# Side-chain swaps in a nanobody against a halobacterial output domain-containing protein

Target, a halobacterial output domain-containing protein (possibly one domain of it): MAAPSKRSPDPDGDRPSKAIIAAIACHEGVDVTAVEPPAYDPLYSVVDPGALDEIFREHASPTTRVTLTYAGYEVIVFGDGRVEVTDPPTGETVARRFRD

Starting nanobody: QVQLVESGGGLVQPGGSLRLSCAASRSIDFFTWVGWYRQAPGKERESVASHYLDYFGLYADSVKGRFTISRDNAKNTVYLQMNSLKPEDTAVYYCTTTDGSTLKTSWGQGTQVTVSS

Predicted structure:
Amino acid sequence: MAAPSKRSPDPDGDRPSKAIIAAIACHEGVDVTAVEPPAYDPLYSVVDPGALDEIFREHASPTTRVTLTYAGYEVIVFGDGRVEVTDPPTGETVARRFRD
Amino acid sequence: QVQLVESGGGLVQPGGSLRLSCAASRSIDFFTWVGWYRQAPGKERESVASHYLDYFGLYADSVKGRFTISRDNAKNTVYLQMNSLKPEDTAVYYCTTTDGSTLKTSWGQGTQVTVSS
């Protein structure tokens, strides 16, 4: 019997949508609660956050990827449970995990 | 224009709990952003919790794991459950809603929370 990977709740994300918001907040140097209108367009403007999260809910292949542009950043969500958000002008990447 | 009325504040000992409620005068729906701010005497107003549309709650680092924002759209009500309260949580707490189409933000009058032995 494999032990479930029960890390304590990670407030940065238990889902891709939250992980994206956390990575944006990190790039911008603001709290996650500040990533909202009017300062920031909602993630819904480029993808339904619920639909995105469903793609990666279970049994996603580790090679599955979703790529989108949001708030001027390049976002890649990986089937192995991570999100990478890159600032194109600087090339700086912030990574977050939504699954252990 | 949305009017917001907060309730549930009061005096509580450290380690205690309070549940704040915010009644909205008009329907809140999927496209309504809701949140809670607080302001302690002599300090700037700070965001405490935000509900990302109707999807999930986000929290300031200082309250993560202790506070939970929720919303009941059928009752036009927003909640903040505050557990494990500390003296530094003492502040006036304000409810907010932001209309997703107009981007106008409404603020409540505030409710005082005091955490003191």

The site spanned target helix residues such as K18, I21, V32, Y44 and P49, and a loop carrying E36, P37 and P42. The nanobody met it mainly through CDR2, its second binding loop.

All structures and effects described here are a model's predictions, plausible but unverified by experiment. Numbering runs sequentially along each chain, not by an antibody scheme. Each mutant was compared with the best binder so far, called the working design.

## S50A + L53G

In CDR2, S50 lay against target T33 and hydrogen-bonded to E36, while binder L53 grazed target Y44. Per the model, binding moved little either way, and the starting design stayed. Alanine kept the T33 contact but lost the hydrogen bond, and glycine made no lasting contact, suggesting that neither original side chain was essential.

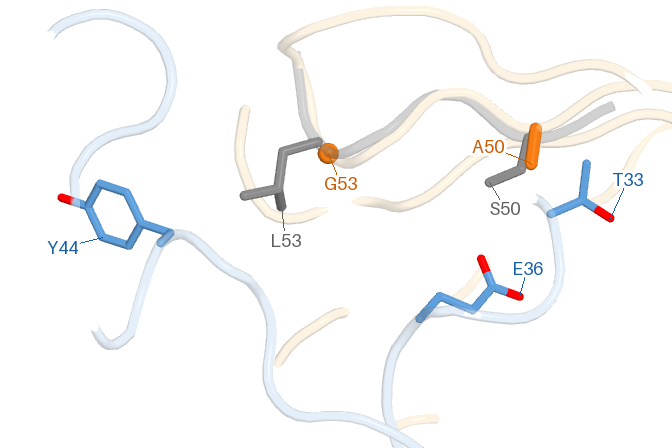
S50A + L53G, with old side chains gray, new ones orange, and target T33, E36 and Y44 blue. Only one of the repeated predictions is pictured each time, with dashes for its possible hydrogen bonds; some don't hold up in repeat predictions, and the text doesn't count them.

## Y52V + F56A

Binder Y52 touched target I21 and L43 and hydrogen-bonded to the L43 backbone; binder F56 covered target R15, S17 and K18. The mutant was predicted to lose much of its affinity. It had no reliable placement, perhaps because shrinking both CDR2 aromatics removed too much packing surface.

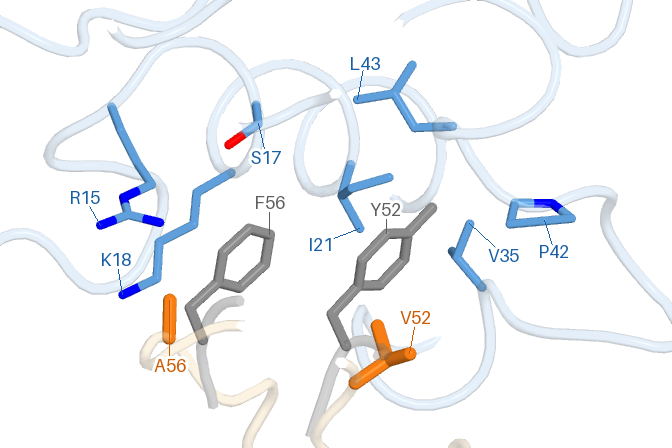
Y52V + F56A laid onto the earlier pose, near target R15, K18, I21 and L43.

## W33R + S101R

W33 in CDR1 rested on target E36, P37 and P42; S101 in CDR3 had no regular partner. The swaps probably left predicted binding about as tight, and were not kept. The nanobody sat differently, however: R33 formed salt bridges with target E28 and D87, and R101 brushed target T69. A similar outcome thus concealed a different interface.

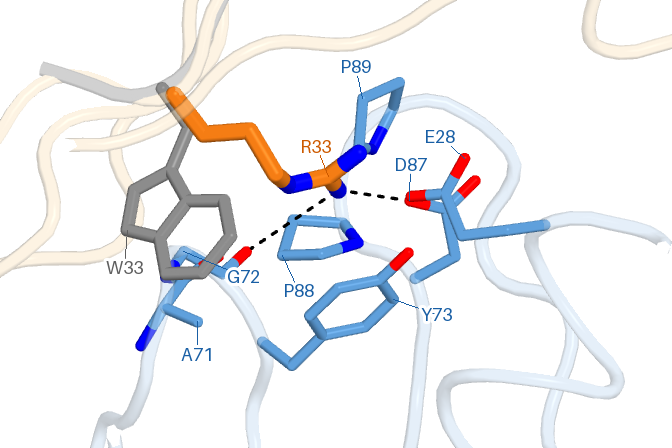
W33R with the old binder laid onto the new pose, near target E28, Y73 and D87.

## W33V + G100K + L103G

Binder W33 lay on the target's E36 loop. In CDR3, G100 had no stable contact and L103 skimmed target P37 and P38. Modelled binding fell sharply. No dependable pose emerged; trimming two hydrophobic side chains facing the same loop may have been responsible.

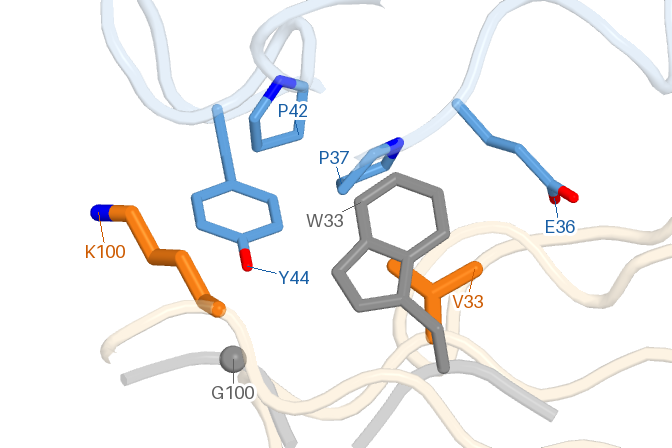
W33V + G100K beside target E36, P37, P42 and Y44.

## F56D + L58I + L103E

Binder F56 covered target R15, S17 and K18, L58 touched target V32, and L103 grazed the loop prolines. This mutant was predicted to bind far more weakly. Its placement was uncertain. Replacing two hydrophobic groups with carboxylates, which are costly to strip of water, seemed a likelier cause than the conservative L58I.

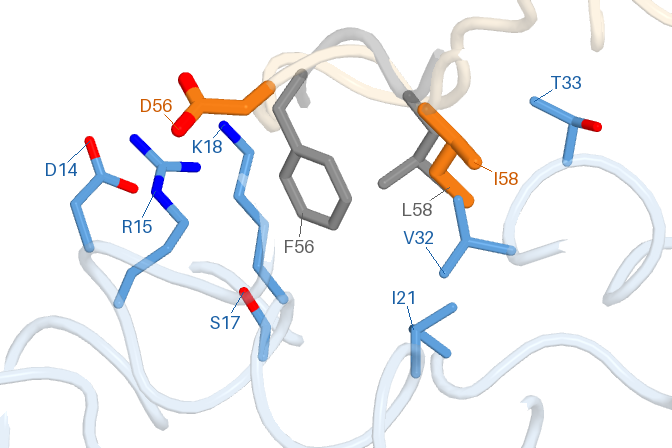
L58I + F56D laid onto the earlier pose, near target R15, K18 and V32.

## F30Y + W33R

In CDR1, F30 had no lasting contact, while W33 rested on target E36, P37 and P42. Predicted binding stayed roughly as tight, so the starting design remained. The pose changed again, with R33 pairing with target E28 and D87 and Y30 unengaged. As the swap common to both shifted mutants, W33R probably drove the move.

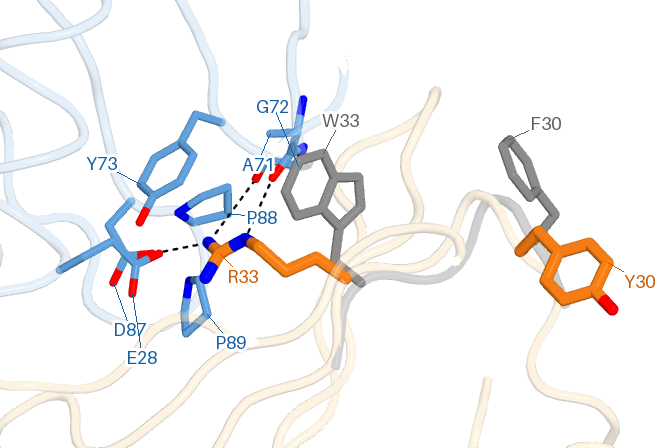
W33R + F30Y with the old binder laid onto the new pose, near target E28, Y73 and D87.

## T32Y + Y55L

T32 in CDR1 had no regular partner; Y55 in CDR2 hydrogen-bonded to target D48 and lay over P49 and G50. Per the model, binding rose, and this became the working design. L55 retained the P49 contact without the hydrogen bond, while Y32 made no lasting contact. Leucine may have fitted the proline better, but the contacts did not explain the gain.

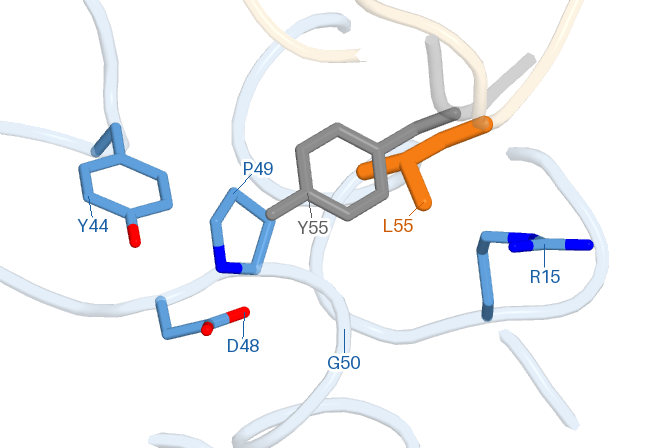
Y55L beside target D48, P49 and G50.

## S50P + F56M + L103E

Binder S50 hydrogen-bonded to target E36, F56 covered the target's R15 patch, and L103 now rested on target P37. Computed affinity suffered a large loss. The model could not place the mutant reliably. Proline might have distorted the strand, though the lost ring or added charge could also have mattered.

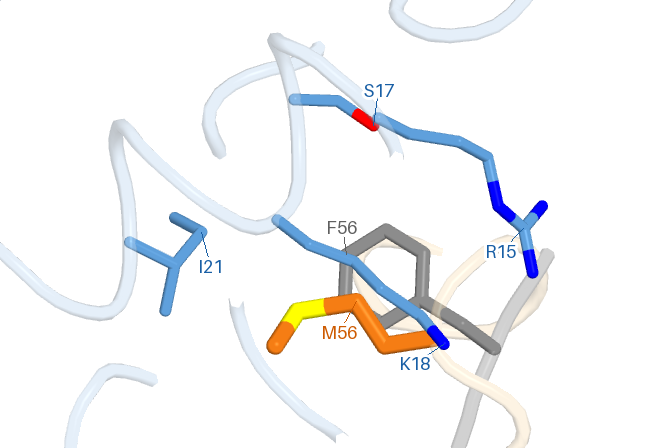
F56M beside target R15, S17, K18 and I21.

## S50Y + G57E + T105A

Binder S50 contacted target T33 and E36, while G57 and T105 brushed target K18 and P38, respectively. The swaps left modelled binding much looser. No trustworthy pose remained. Since alanine had been tolerated at 50, crowding by tyrosine seemed more plausible than loss of the serine hydroxyl, although no swap was isolated.

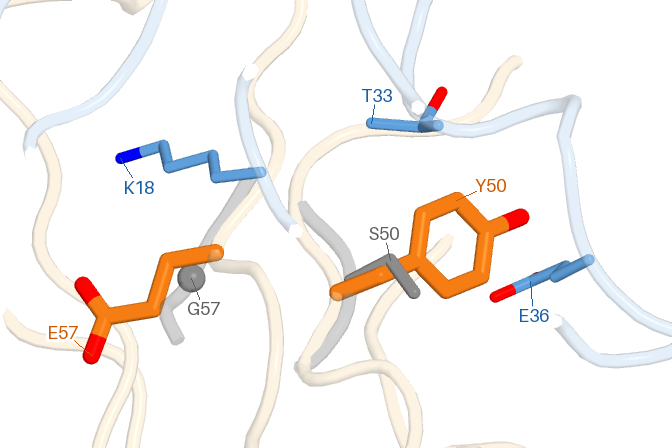
S50Y + G57E laid onto the earlier pose, near target K18, T33 and E36.

## S50N + L53V + L58W

In CDR2, S50 met target T33 and E36, L53 lay on target Y44, and L58 touched target K18 and V32. Predicted binding dropped steeply. With no reliable pose, the cause was unclear, but tryptophan may have been too large for position 58.

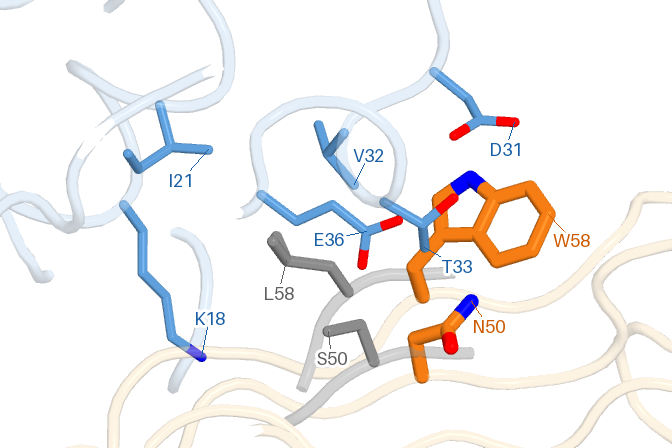
L58W + S50N beside target K18, V32, T33 and E36.

## F30S + L55Y

Binder F30 had no stable contact, and L55 sat on target P49. The mutant was predicted to lose considerable affinity and had no dependable placement. Restoring tyrosine may have undone the earlier gain. Yet the starting design had docked with Y55, so F30S might also have unsettled CDR1.

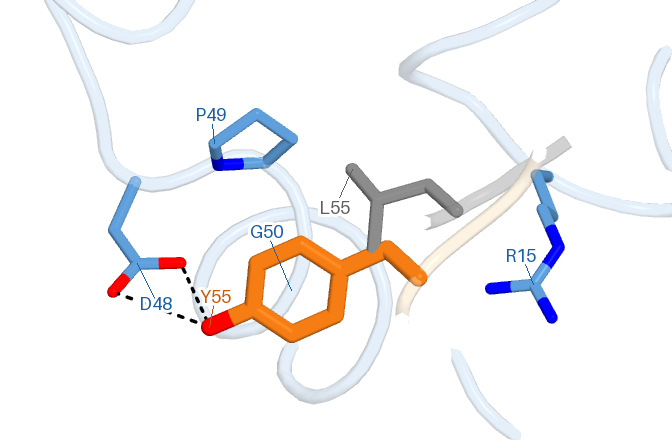
L55Y beside target R15, D48, P49 and G50.

## W33F + Y59Q + T105R

Binder W33 rested on target E36, P37 and P42; Y59 grazed target V32 and T33, and T105 target P38. The swaps tightened predicted binding and entered the working design. F33 kept tryptophan's partners, Q59 stayed peripheral, and R105 formed a salt bridge with target E36. Elsewhere, the binder's L55 backbone gained a hydrogen bond to target R15, while S50 lost its bond to E36 and Y52 its packing against L43. The new charge pair was a plausible, unisolated contributor.

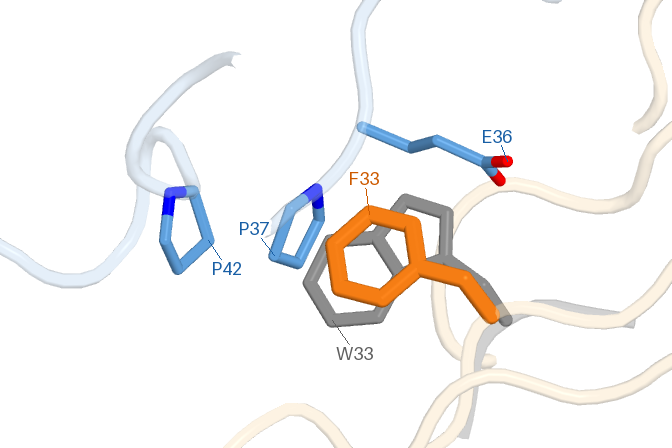
W33F beside target E36, P37 and P42.

## F33G + L53I + L58F

Binder F33 lay on the target's E36 loop, L53 on target Y44, and L58 on target K18, V32 and T33. Per the model, binding moved far downward. The pose was unresolved; glycine may have left a gap at 33 while phenylalanine crowded 58.

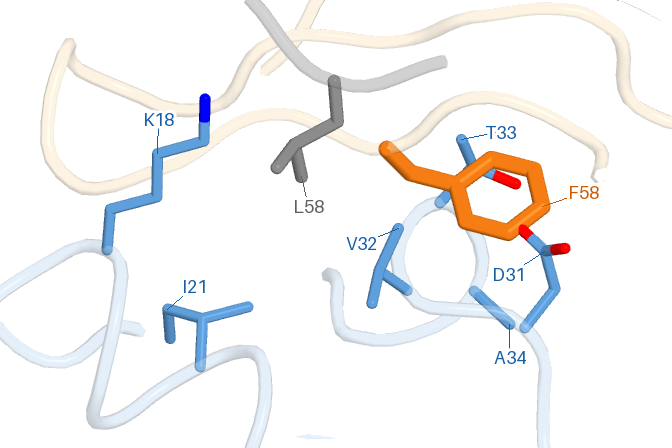
L58F laid onto the earlier pose, near target K18, V32 and T33.

## L55F + G100E

Binder L55 touched target P49 and bonded through its backbone to R15; G100 skimmed target P37 and Y44. The mutant was expected to lose much of its affinity, and could not be placed with confidence. Either a ring at 55 or an acid near the target's E36 loop could have hurt.

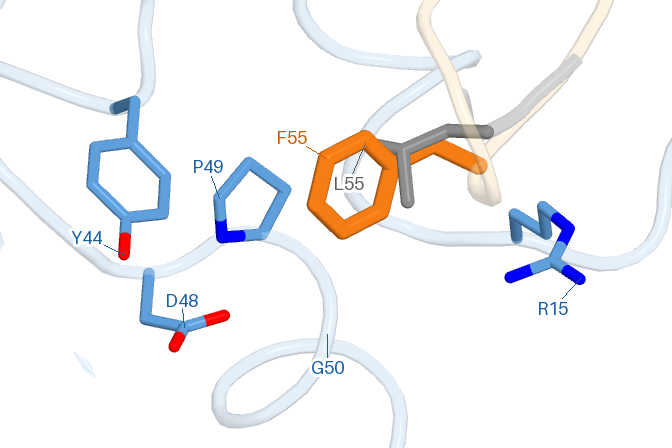
L55F beside target R15, D48, P49 and G50.

## I28L + F33L + G100K

In CDR1, I28 had no regular partner and F33 covered target E36, P37 and P42; G100 brushed target P37 and Y44. Modelled binding became tighter, and all three swaps were carried forward. L33 touched only E36, and K100 made a backbone hydrogen bond to Y44. Binder Y32 now lay on target P37 and P42 and bonded to the L43 backbone, though binder F31, S50 and L53 lost packing. The smaller residue at 33 may have let its neighbour reach the loop.

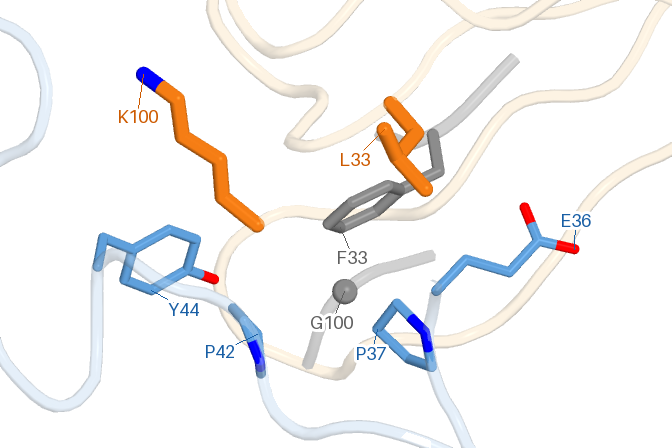
F33L + G100K beside target E36, P37, P42 and Y44.

## L33H + L58D + K100I

Binder L33 touched target E36, L58 lay on target K18 and V32, and K100 had its backbone bond to target Y44. Computed binding declined heavily. No credible pose was found. Aspartate against the nonpolar V32 was one suspect, even with a lysine nearby.

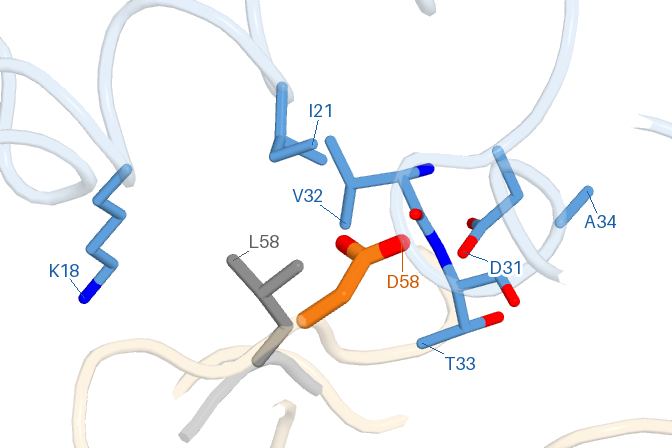
L58D laid onto the earlier pose, near target K18, D31 and V32.

## L53I + F56Y + R105I

Binder L53 now rested on target P49, F56 covered target R15, S17 and K18, and R105 paired with target E36. The mutant was predicted to shed a great deal of affinity. Y56 added a hydrogen bond to S17 and I105 lay on target P37 and P38, but the salt bridge vanished and I53 disengaged. Binder Y32 and Y52 also lost packing against target P37 and I21, respectively. The losses apparently outweighed the additions.

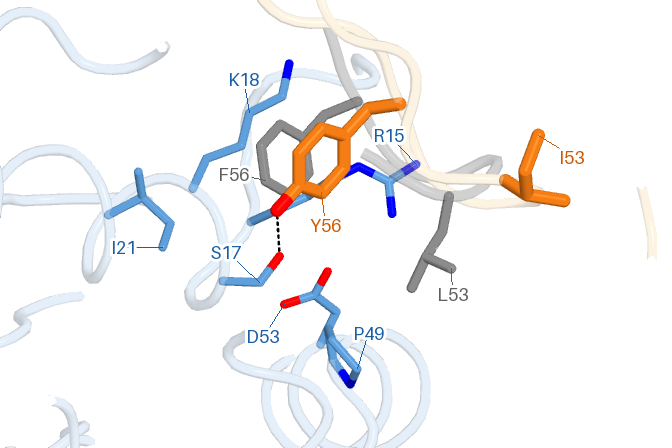
F56Y + L53I beside target R15, S17, K18 and P49.

## L58I + K100Y + R105K

Binder L58 touched target K18 and V32, K100 bonded to target Y44, and R105 paired with target E36. Predicted binding tightened, making this the working design. I58 additionally reached target T33, Y100 kept the backbone bond while packing against Y44, and K105 preserved the salt bridge. Extra packing with those polar links intact probably explained the gain.

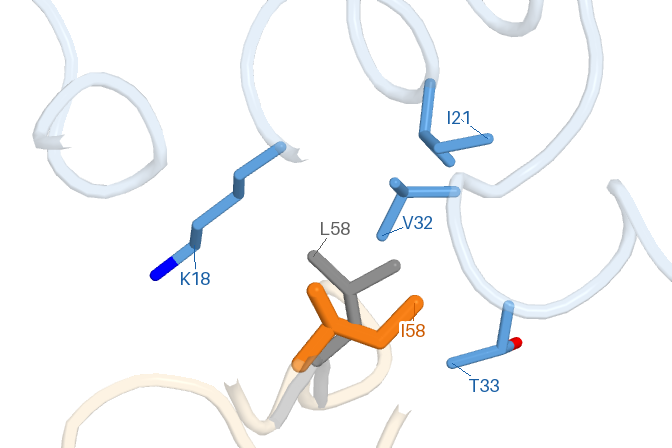
L58I beside target K18, I21, V32 and T33.

## S50N + L53F + L55Q

Binder S50 only grazed target T33 and E36. L53 and L55 both lay on target P49, with L55 also touching target G50 and bonding to R15. Per the model, binding fell a long way, and the mutant was dropped. N50 hydrogen-bonded to E36 and the T33 backbone, but F53 lost contact and Q55 merely skimmed the surface. The new bonds seemingly could not replace the nonpolar cover over P49.

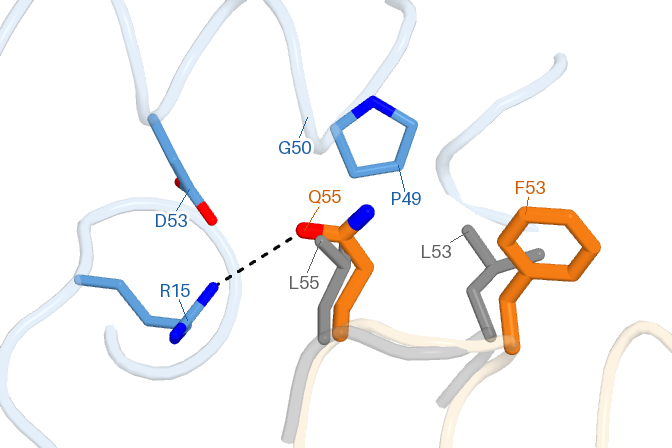
L55Q + L53F beside target R15, P49, G50 and D53.

## The final design

Best design overall: QVQLVESGGGLVQPGGSLRLSCAASRSLDFFYLVGWYRQAPGKERESVASHYLDLFGIQADSVKGRFTISRDNAKNTVYLQMNSLKPEDTAVYYCTTTDYSTLKKSWGQGTQVTVSS

It carried I28L + T32Y + W33L + Y55L + L58I + Y59Q + G100Y + T105K and was predicted to bind far better than the start, with a confidently modelled interface.

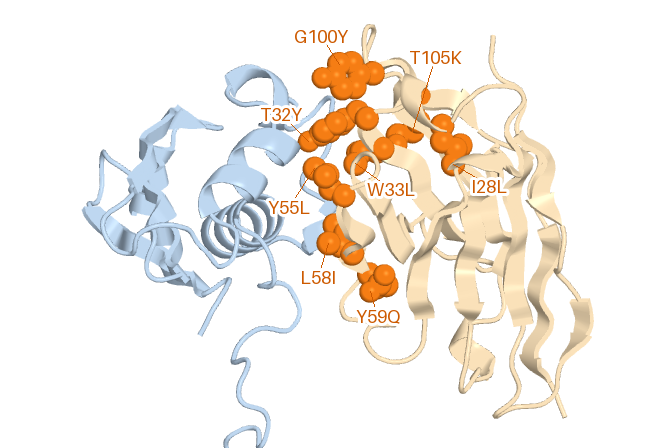
The final complex, target pale blue and binder pale orange, with side chains that differ from the start as orange spheres.

## What this target wants from a binder

The predictions favored a largely hydrophobic CDR2: F56 against target R15, S17 and K18, Y52 against target I21, leucines at 53 and 55 over target P49, and a medium aliphatic residue at 58 against target V32.

Around the target's proline-rich loop, they favored binder Y32 and L103 on P37 and P42, and an aromatic at 100 against target Y44. Target E36 was best served by a positive charge at binder position 105, alongside packing from L33 and a hydrogen bond from framework Y37.

They disfavored mutants that replaced F56, put a ring or acid at 58, replaced L55, stripped or charged L103, or cut position 33 down to valine or glycine. Arginine at 33 accompanied a different pose with no predicted gain. Because every mutant combined swaps, these preferences remain inferences, but added hydrogen bonds did not rescue designs that gave up packing over P49.